Computational notebook: a nanobody against a DUF2630 family protein

The target is a DUF2630 family protein from Actinomycetes, possibly only one domain of it. The binder is a nanobody of 126 residues, numbered here straight along the chain rather than by an antibody scheme. Everything below, structures and outcomes alike, is computed by a structure prediction model, and no experiment has checked it.

Target sequence: MAEKDIDAPDWVDQDLLTKDEAAERLDEEIVLVRERLARLEAGSAGPDPESAIAMVRRRLVAMEELRTSLREELETAAP

Starting nanobody: EVQLQASGGGLVQAGGSLRLSCAASGRLSLDLAVAWFRQAPGKEREFVTAIAISNGRTSYTDSVKGRFTISRDNAKNTVYLEMNSLKPEDTAVYYCATKPKFLFPYADNEDLAQYWGQGTQVTVSS

Computed backbone of the complex, before any changes:
Amino acid sequence: MAEKDIDAPDWVDQDLLTKDEAAERLDEEIVLVRERLARLEAGSAGPDPESAIAMVRRRLVAMEELRTSLREELETAAP
Amino acid sequence: EVQLQASGGGLVQAGGSLRLSCAASGRLSLDLAVAWFRQAPGKEREFVTAIAISNGRTSYTDSVKGRFTISRDNAKNTVYLEMNSLKPEDTAVYYCATKPKFLFPYADNEDLAQYWGQGTQVTVSS
């Protein structure tokens, strides 16, 4: 099998962020997504604002859940 | 802001091949990854494969490993999906989407994707 892919996450060894770094980066992205959501909820122009709001909210929820999961993994791994 | 367009779908006999393209309207940032998802009738959308734009690192779902190959041409702002040895169960609408590269280990979570393209139909007859 050619070395194309690894199923398991390999954050640490392959130019990917550590879980700590990923959590910090995720905090930064969440701020940006919350700002976008606030603009949409304030009546930003667009042909279907309710659909756009729903999509951004789902993404925000998914990002927040991932952030929580990363924190729990770090807490569990600490001695 | 990036707009994506998936194309190249069609009808093909089992065992055949197709190449899908995901063309971006603007430059794909080096800190992005592109993922392909597919949705068969009556089923939930599922992850197929992803590629990190900067270094070409790939991820594949088990059912397509060895048959599908994802690649990118950064000069054309396009990601390709070469599908070989196609099976009827590969029949689906295929979508491409972007996400930040740091989320590459979570490529299979469609809710983390930022921008989506329109889908392209792939139909594999027996």

In the starting model, the nanobody leans on the target mostly through its third loop, CDR3. Binder F102 packs against target L17, A22, R25 and L26, while binder Y106 rests on target L66. Further along the loop, binder L112 covers target A62 and M63, and the backbones of L112 and A113 both hydrogen-bond to target R59, against which binder Q114 also packs. The target surface is largely helical and mixes greasy side chains with charged ones. This design is the first incumbent, and each mutant is compared with the incumbent of its moment.

Mutant 1. N55E/Y106V changes one residue in CDR2 and one in CDR3. The pair is predicted to be harmful, and the incumbent stays. Before the change, N55 only grazes target D15 and Y106 packs on target L66. Afterwards the model no longer places the binder reliably, so no new contacts can be read. Valine has neither the ring nor the hydroxyl of tyrosine, and glutamate brings negative charge near an aspartate; either could plausibly hurt, but the pair does not say which does.

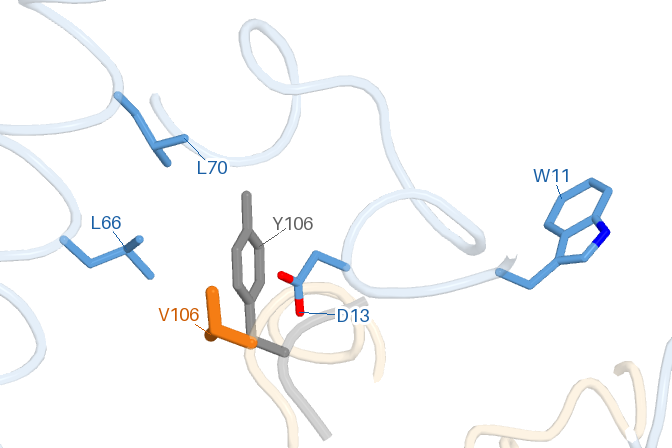
Y106V, with the old side chain in gray, the new one in orange and target residues W11, D13, L66 and L70 in blue. Each close-up shows one of several predicted models, with close polar atoms joined by dashes; the text goes by what most predictions agree on, which may be fewer bonds.

Mutant 2. F102L/P105K alters two positions in CDR3. Predicted binding is strongly reduced, and the incumbent is kept. F102 starts out packed among target L17, A22, R25 and L26, whereas P105 has no lasting contact. With both substitutions in place, the prediction gives no dependable arrangement at the interface. Leucine is still greasy but lacks the aromatic ring, which may be part of the problem; the added lysine could contribute too, and the two effects are not separated.

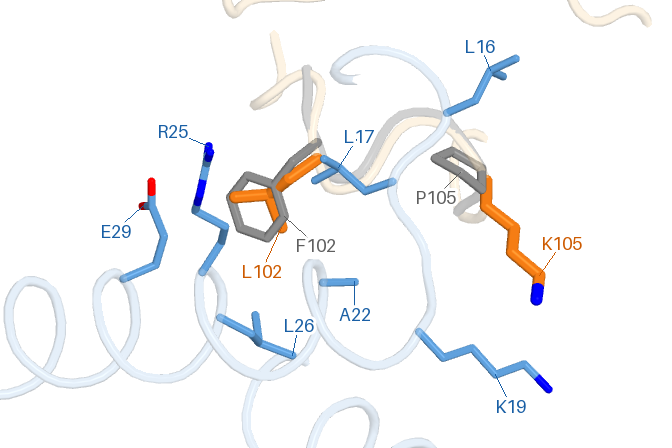
F102L and P105K, shown with target residues L16, L17, K19, A22, R25, L26 and E29.

Mutant 3. L112N/A113F affects two neighbours late in CDR3. The modelled interface deteriorates badly, so the incumbent remains. Originally L112 packs on target A62 and M63, and both residues hydrogen-bond to target R59 through their backbones. None of these contacts can be traced with confidence in the mutant. Polar asparagine is probably a poorer partner than leucine for the greasy A62 and M63, while the bulk of phenylalanine may disturb its surroundings; the shares of the two remain unknown.

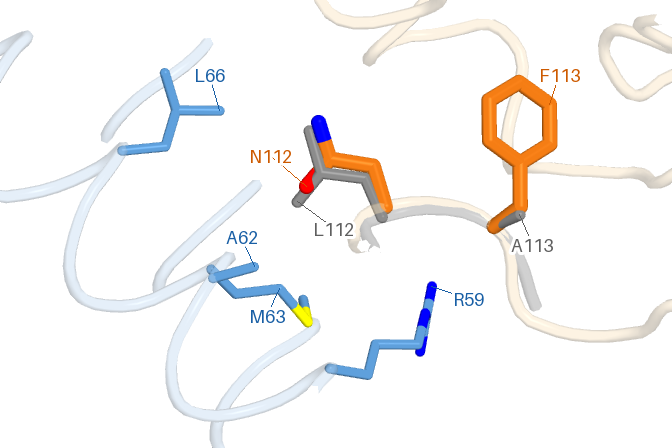
L112N and A113F laid onto the earlier design's pose, with target residues R59, A62, M63 and L66.

Mutant 4. L103S is a single substitution in CDR3. It comes out far behind the incumbent in the prediction and is not carried forward. L103 makes only light contact with target L26 and L66, yet with serine there the model loses its firm placement of the binder. Serine is smaller and polar, so a likely reading is that this spot between two target leucines needs a greasy side chain, even though the contact looks minor.

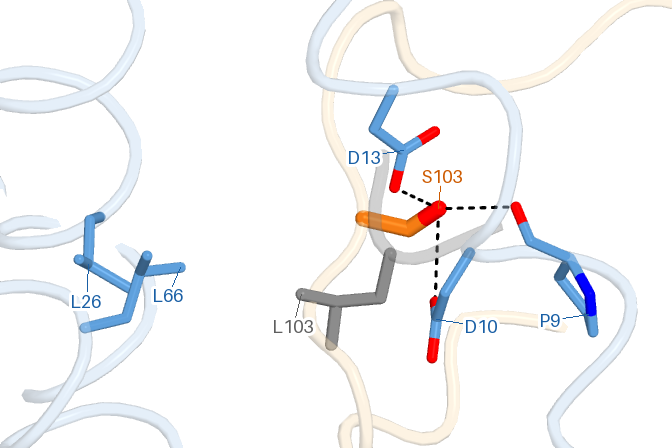
L103S, with target residues P9, D10, D13, L26 and L66.

Mutant 5. N55Y/Y106E again joins a CDR2 position to a CDR3 one. Together the substitutions are predicted to impair binding, and the incumbent holds its place. The starting contacts are the slight touch of N55 on target D15 and the packing of Y106 on target L66; neither new side chain has a trustworthy position. Glutamate puts a charge where tyrosine met a leucine, a plausible cost, but the tyrosine at 55 could also matter.

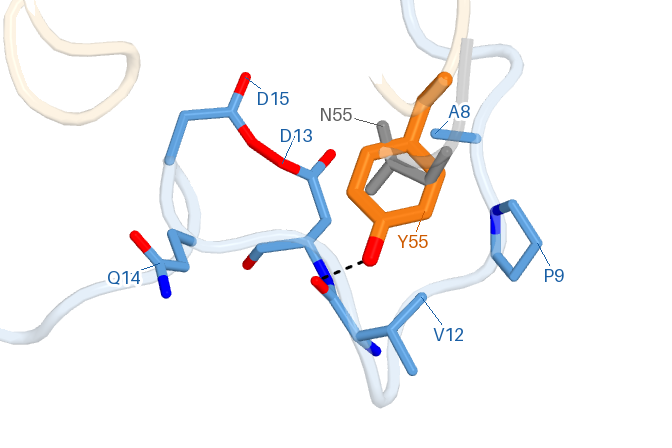
N55Y, with target residues A8, P9, V12, D13, Q14 and D15.

Mutant 6. K99A shortens a side chain near the start of CDR3. It is predicted to improve binding, and it becomes the new incumbent. Neither the lysine nor the alanine keeps a steady contact with the target. Elsewhere, binder Y106 now also packs on target L70, and binder D111 packs on target R58. Removing a charged side chain may let the loop settle differently, but the contacts at position 99 itself do not explain the gain.

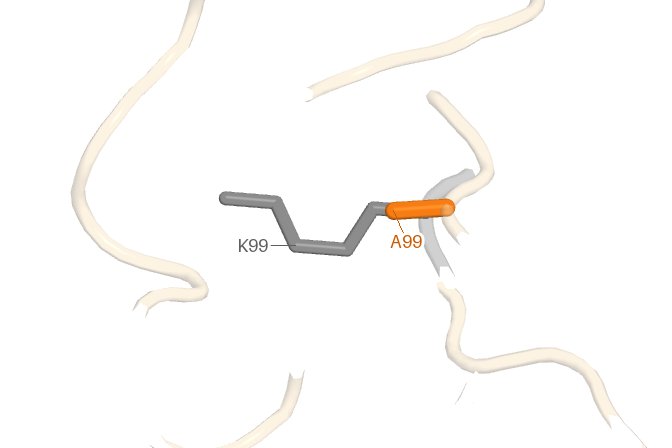
K99A, where no target residue lies close enough to be drawn.

Mutant 7. P100L/D108K is built on the K99A design and changes two more CDR3 residues. The pair comes out behind in the prediction, leaving the incumbent as it was. P100 lightly touches target E29 and R59; leucine packs on E29 instead, while position 108 has no steady contact before or after. The binder shifts, F102 gains packing on E29, and the Y106 side chain hydrogen-bonds to the backbone of target L17 and packs on A22. These gains do not account for the poorer outcome, and neither substitution can be blamed alone.

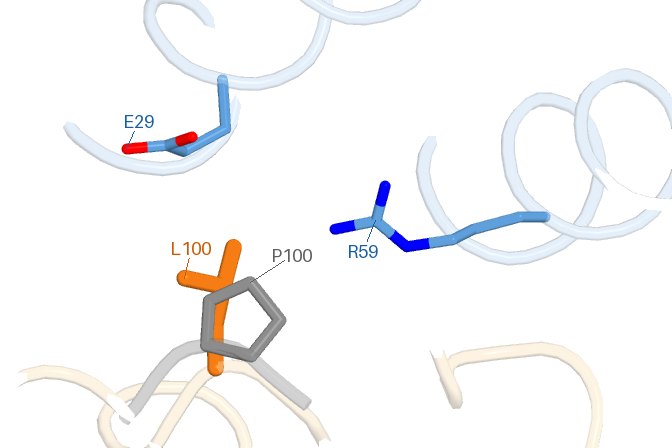
P100L, with the old binder laid onto the new pose and target residues E29 and R59 drawn.

Mutant 8. Y106F removes only the hydroxyl from the CDR3 tyrosine. The substitution is predicted to be harmful, and the incumbent stays. Tyrosine packs on target L66 and L70, whereas phenylalanine keeps only L66, although binder F102 gains packing on target E29. Since the ring is retained, the hydroxyl itself seems to be worth something here, perhaps because this site is not purely greasy.

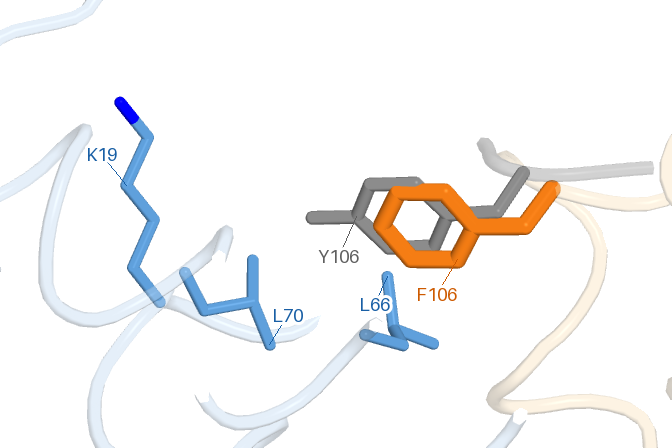
Y106F, with target residues K19, L66 and L70.

Mutant 9. L112K swaps a greasy CDR3 side chain for a long, positively charged one. Predicted binding is reduced by a large margin, and the incumbent is retained. L112 had packed on target A62 and M63, with its backbone hydrogen-bonded to target R59; the lysine version has no placement that can be trusted. A positive charge beside greasy residues and an arginine is a likely reason.

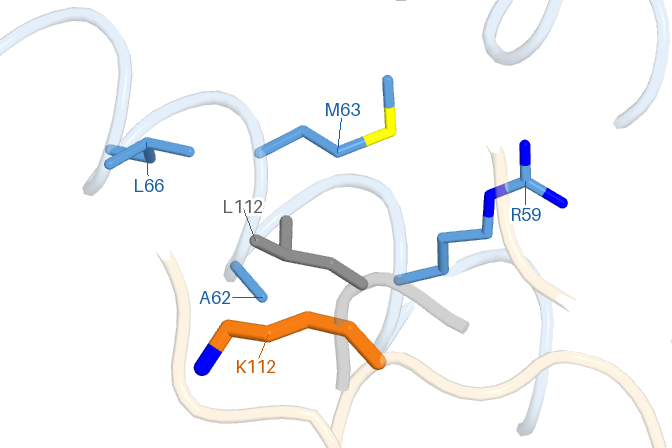
L112K, with target residues R59, A62, M63 and L66.

Mutant 10. R57W places a large aromatic residue in CDR2. Predicted binding is essentially unchanged, and the incumbent is not replaced. The arginine has no lasting contact, while the tryptophan packs on target I6, A8, D15 and L16. As the pose shifts, binder F102 gains E29 and P105 gains L16, but Y106 loses its packing on L70. The new aromatic surface may be offset by that loss and by the shift, so more contact does not translate into a better prediction.

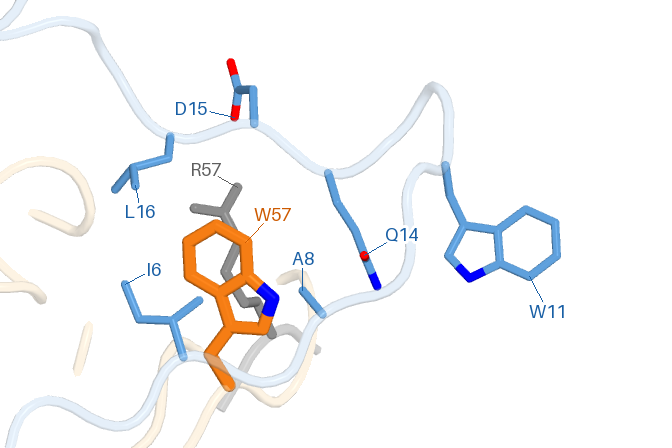
R57W, with target residues I6, A8, W11, Q14, D15 and L16.

Mutant 11. A99F/P100L makes two adjacent changes early in CDR3. The modelled interface improves greatly, and the pair enters the incumbent. F99, like the alanine before it, has no steady target contact. L100 packs on target E29, where proline only brushed E29 and R59; F102 also gains E29, and P105 gains L16. Added greasy bulk may help this part of the loop hold its shape, but the credit belongs to the pair, since neither substitution is seen alone.

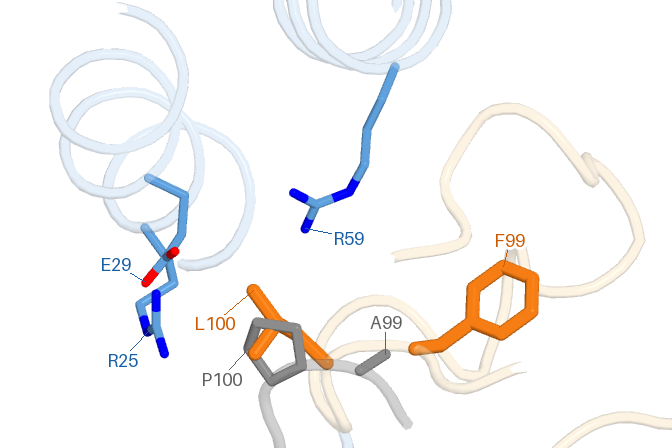
P100L and A99F, with target residues R25, E29 and R59.

Mutant 12. F102D exchanges the central aromatic residue of CDR3 for a small acidic one. It is predicted to impair binding, and the incumbent remains. F102 packs on target L17, A22, R25, L26 and E29; D102 keeps only R25, with which it forms a salt bridge. In the shifted pose, L100 reaches R25 and L103 packs on A22 and L26, while contacts from R57 and P105 to L16 and from K101 to D15 disappear. One salt bridge probably cannot repay the lost greasy surface.

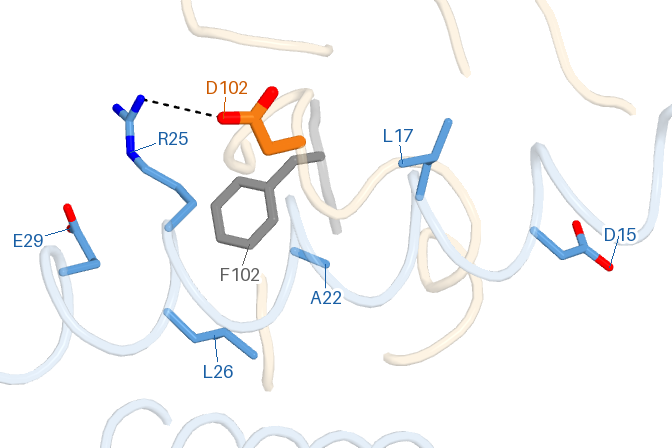
F102D, with target residues D15, L17, A22, R25, L26 and E29.

Mutant 13. A113L enlarges a small residue late in CDR3. The result is predicted to be harmful, so the incumbent is kept. Both alanine and leucine only skim target R59, and no other contact change stands out. Extra bulk may be awkward at this position, but the contacts themselves leave the decline unexplained.

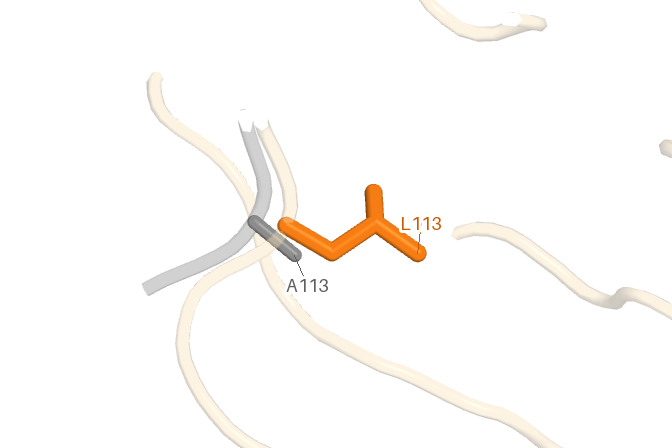
A113L, where no target residue is close enough to be drawn.

Mutant 14. N109S/A113V trims one CDR3 residue and enlarges another. The modelled interface deteriorates, and the incumbent goes on unchanged. N109 loses its faint touch on target A62, while position 113 still barely meets R59. L103 gains packing on target L26, but the backbone of L112 no longer hydrogen-bonds to R59. Losing that bond may explain part of the decline; which substitution causes it is unclear.

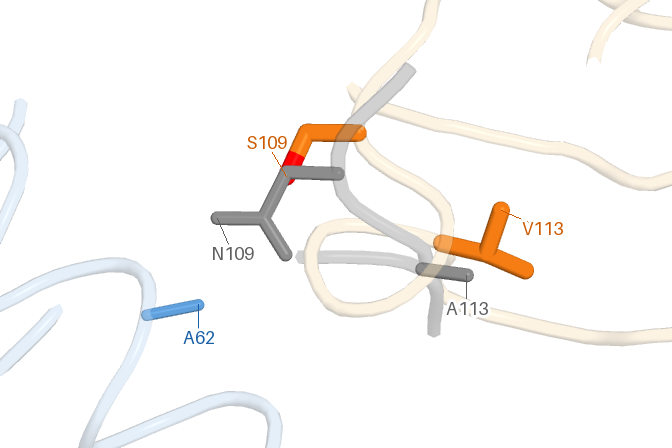
A113V and N109S, with target residue A62.

Mutant 15. Q114E gives the end of CDR3 a negative charge. The change is predicted to be harmless, with no real gain, and the incumbent is not replaced. Both glutamine and glutamate pack on target R59. Opposite charges could favor the new pairing, but binder R57 and P105 both lose their packing on target L16, which may cancel any benefit.

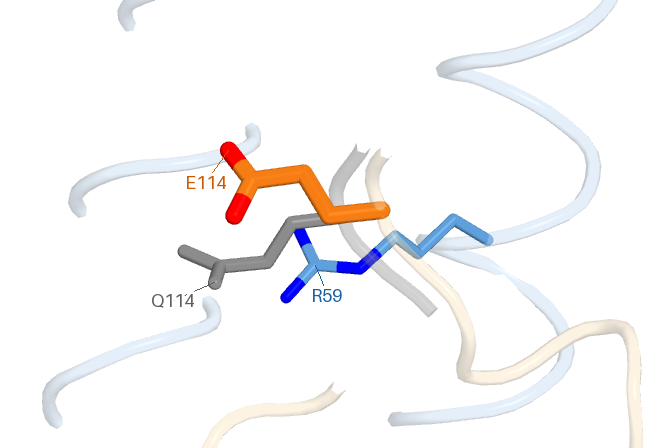
Q114E, with target residue R59.

Mutant 16. F102I/D111Q combines a greasy replacement for the phenylalanine with the loss of an acidic charge. The pair falls far behind the incumbent in the prediction and is dropped. I102 keeps target R25 and L26 but gives up L17, A22 and E29. Position 111 still lightly touches R58, R59 and A62. The pose moves, and R57 and P105 lose L16. Isoleucine has no aromatic ring and likely fills the site less well, though D111Q may add to the damage.

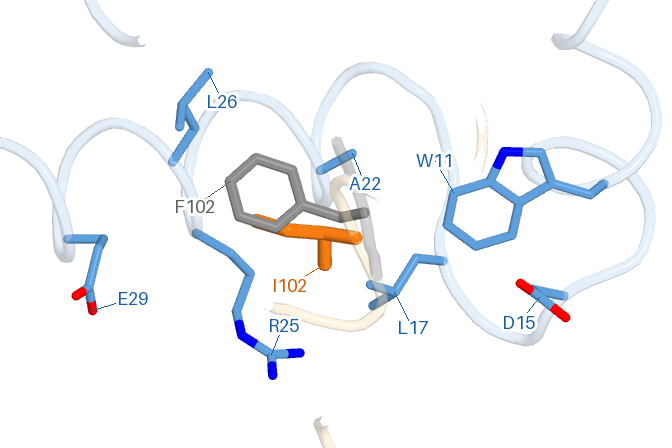
F102I, with target residues W11, D15, L17, A22, R25, L26 and E29.

Mutant 17. Y106E stands alone this time, in the current incumbent. Predicted binding is reduced, and the tyrosine is kept. Y106 packs on target L66 and L70, while the glutamate reaches only L66; the pose shifts and P105 lets go of L16. A charged side chain is probably a poor match for two leucines, and here no second substitution clouds the result.

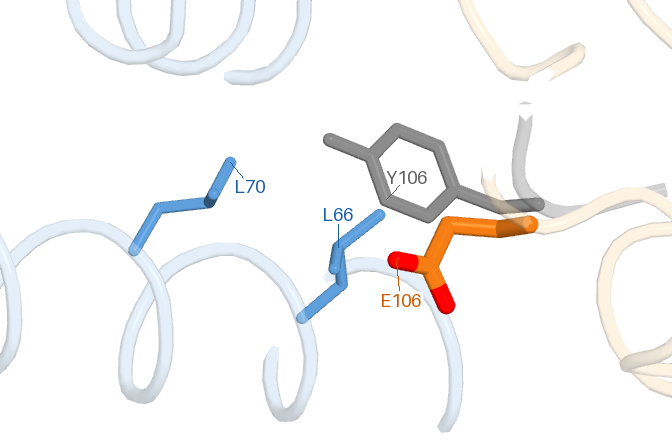
Y106E, with target residues L66 and L70.

Mutant 18. D111R reverses the charge at a CDR3 position. It performs about as well as the incumbent in the prediction, which is not enough to replace it. Aspartate lightly touches target R58, R59 and A62; arginine packs on R58 and A62 and forms a salt bridge with target E65. The new pairing may be balanced by placing a second positive charge near the target's arginines.

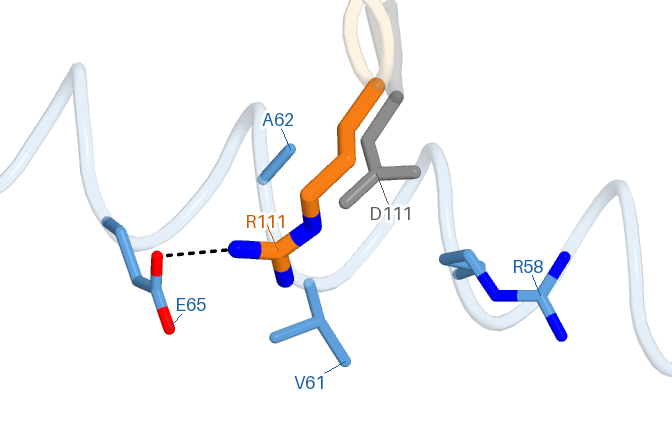
D111R, with target residues R58, V61, A62 and E65.

Mutant 19. L103I/Y106Q reshapes one greasy position and replaces the tyrosine with a polar residue. The two together are predicted to be strongly harmful, and the incumbent stands. I103 packs on target L66, where leucine had lightly touched L26 and L66, but Q106 barely meets L66 and loses L70. The pose shifts, and R57 and P105 lose L16. Glutamine lacks the aromatic surface of tyrosine, a likely cost, though the isoleucine is not cleared.

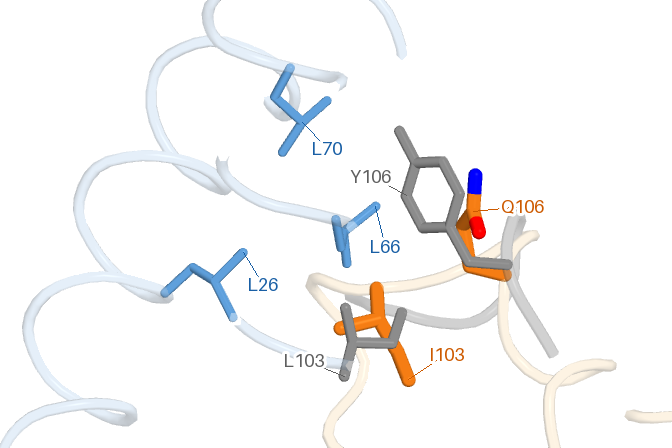
Y106Q and L103I, with target residues L26, L66 and L70.

The overall best is therefore the design from mutant 11, which differs from the start by K99F/P100L and is predicted to be far better than it. Confidence in its modelled interface is moderate.

Final nanobody: EVQLQASGGGLVQAGGSLRLSCAASGRLSLDLAVAWFRQAPGKEREFVTAIAISNGRTSYTDSVKGRFTISRDNAKNTVYLEMNSLKPEDTAVYYCATFLKFLFPYADNEDLAQYWGQGTQVTVSS

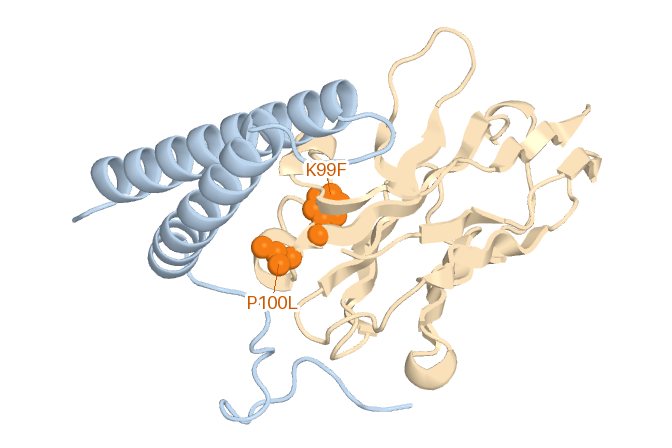
The whole final complex, with the target in pale blue, the binder in pale orange and the side chains that differ from the start as orange spheres.

What this target wants from a binder, as far as the predictions favor anything, is a CDR3 with a greasy and aromatic core. Position 102 is best kept as phenylalanine, facing target L17, A22, R25, L26 and E29: aspartate alone is worse, and leucine and isoleucine both appear in failing pairs. Position 106 favors tyrosine against L66 and L70, since losing the hydroxyl or gaining a charge is harmful by itself. Position 112 favors a greasy side chain over A62 and M63, with its backbone bonded to R59; lysine is clearly disfavored. Position 103 favors leucine over serine, while isoleucine remains unresolved.

Position 113 is best left small, as leucine alone is harmful and the pairs with phenylalanine or valine also fail. At 99 and 100, phenylalanine and leucine are favored as a pair, with their separate shares unknown. Positions 57, 111 and 114 tolerate the single changes R57W, D111R and Q114E without a predicted gain, so new contacts or salt bridges there are no promise of improvement. N55 hydrogen-bonds to target D13 in the final model, but its replacements were only seen beside changes at 106, so its importance stays open. The main things to avoid are polar or charged replacements in the greasy core of CDR3, and trading broad packing for a single charged contact.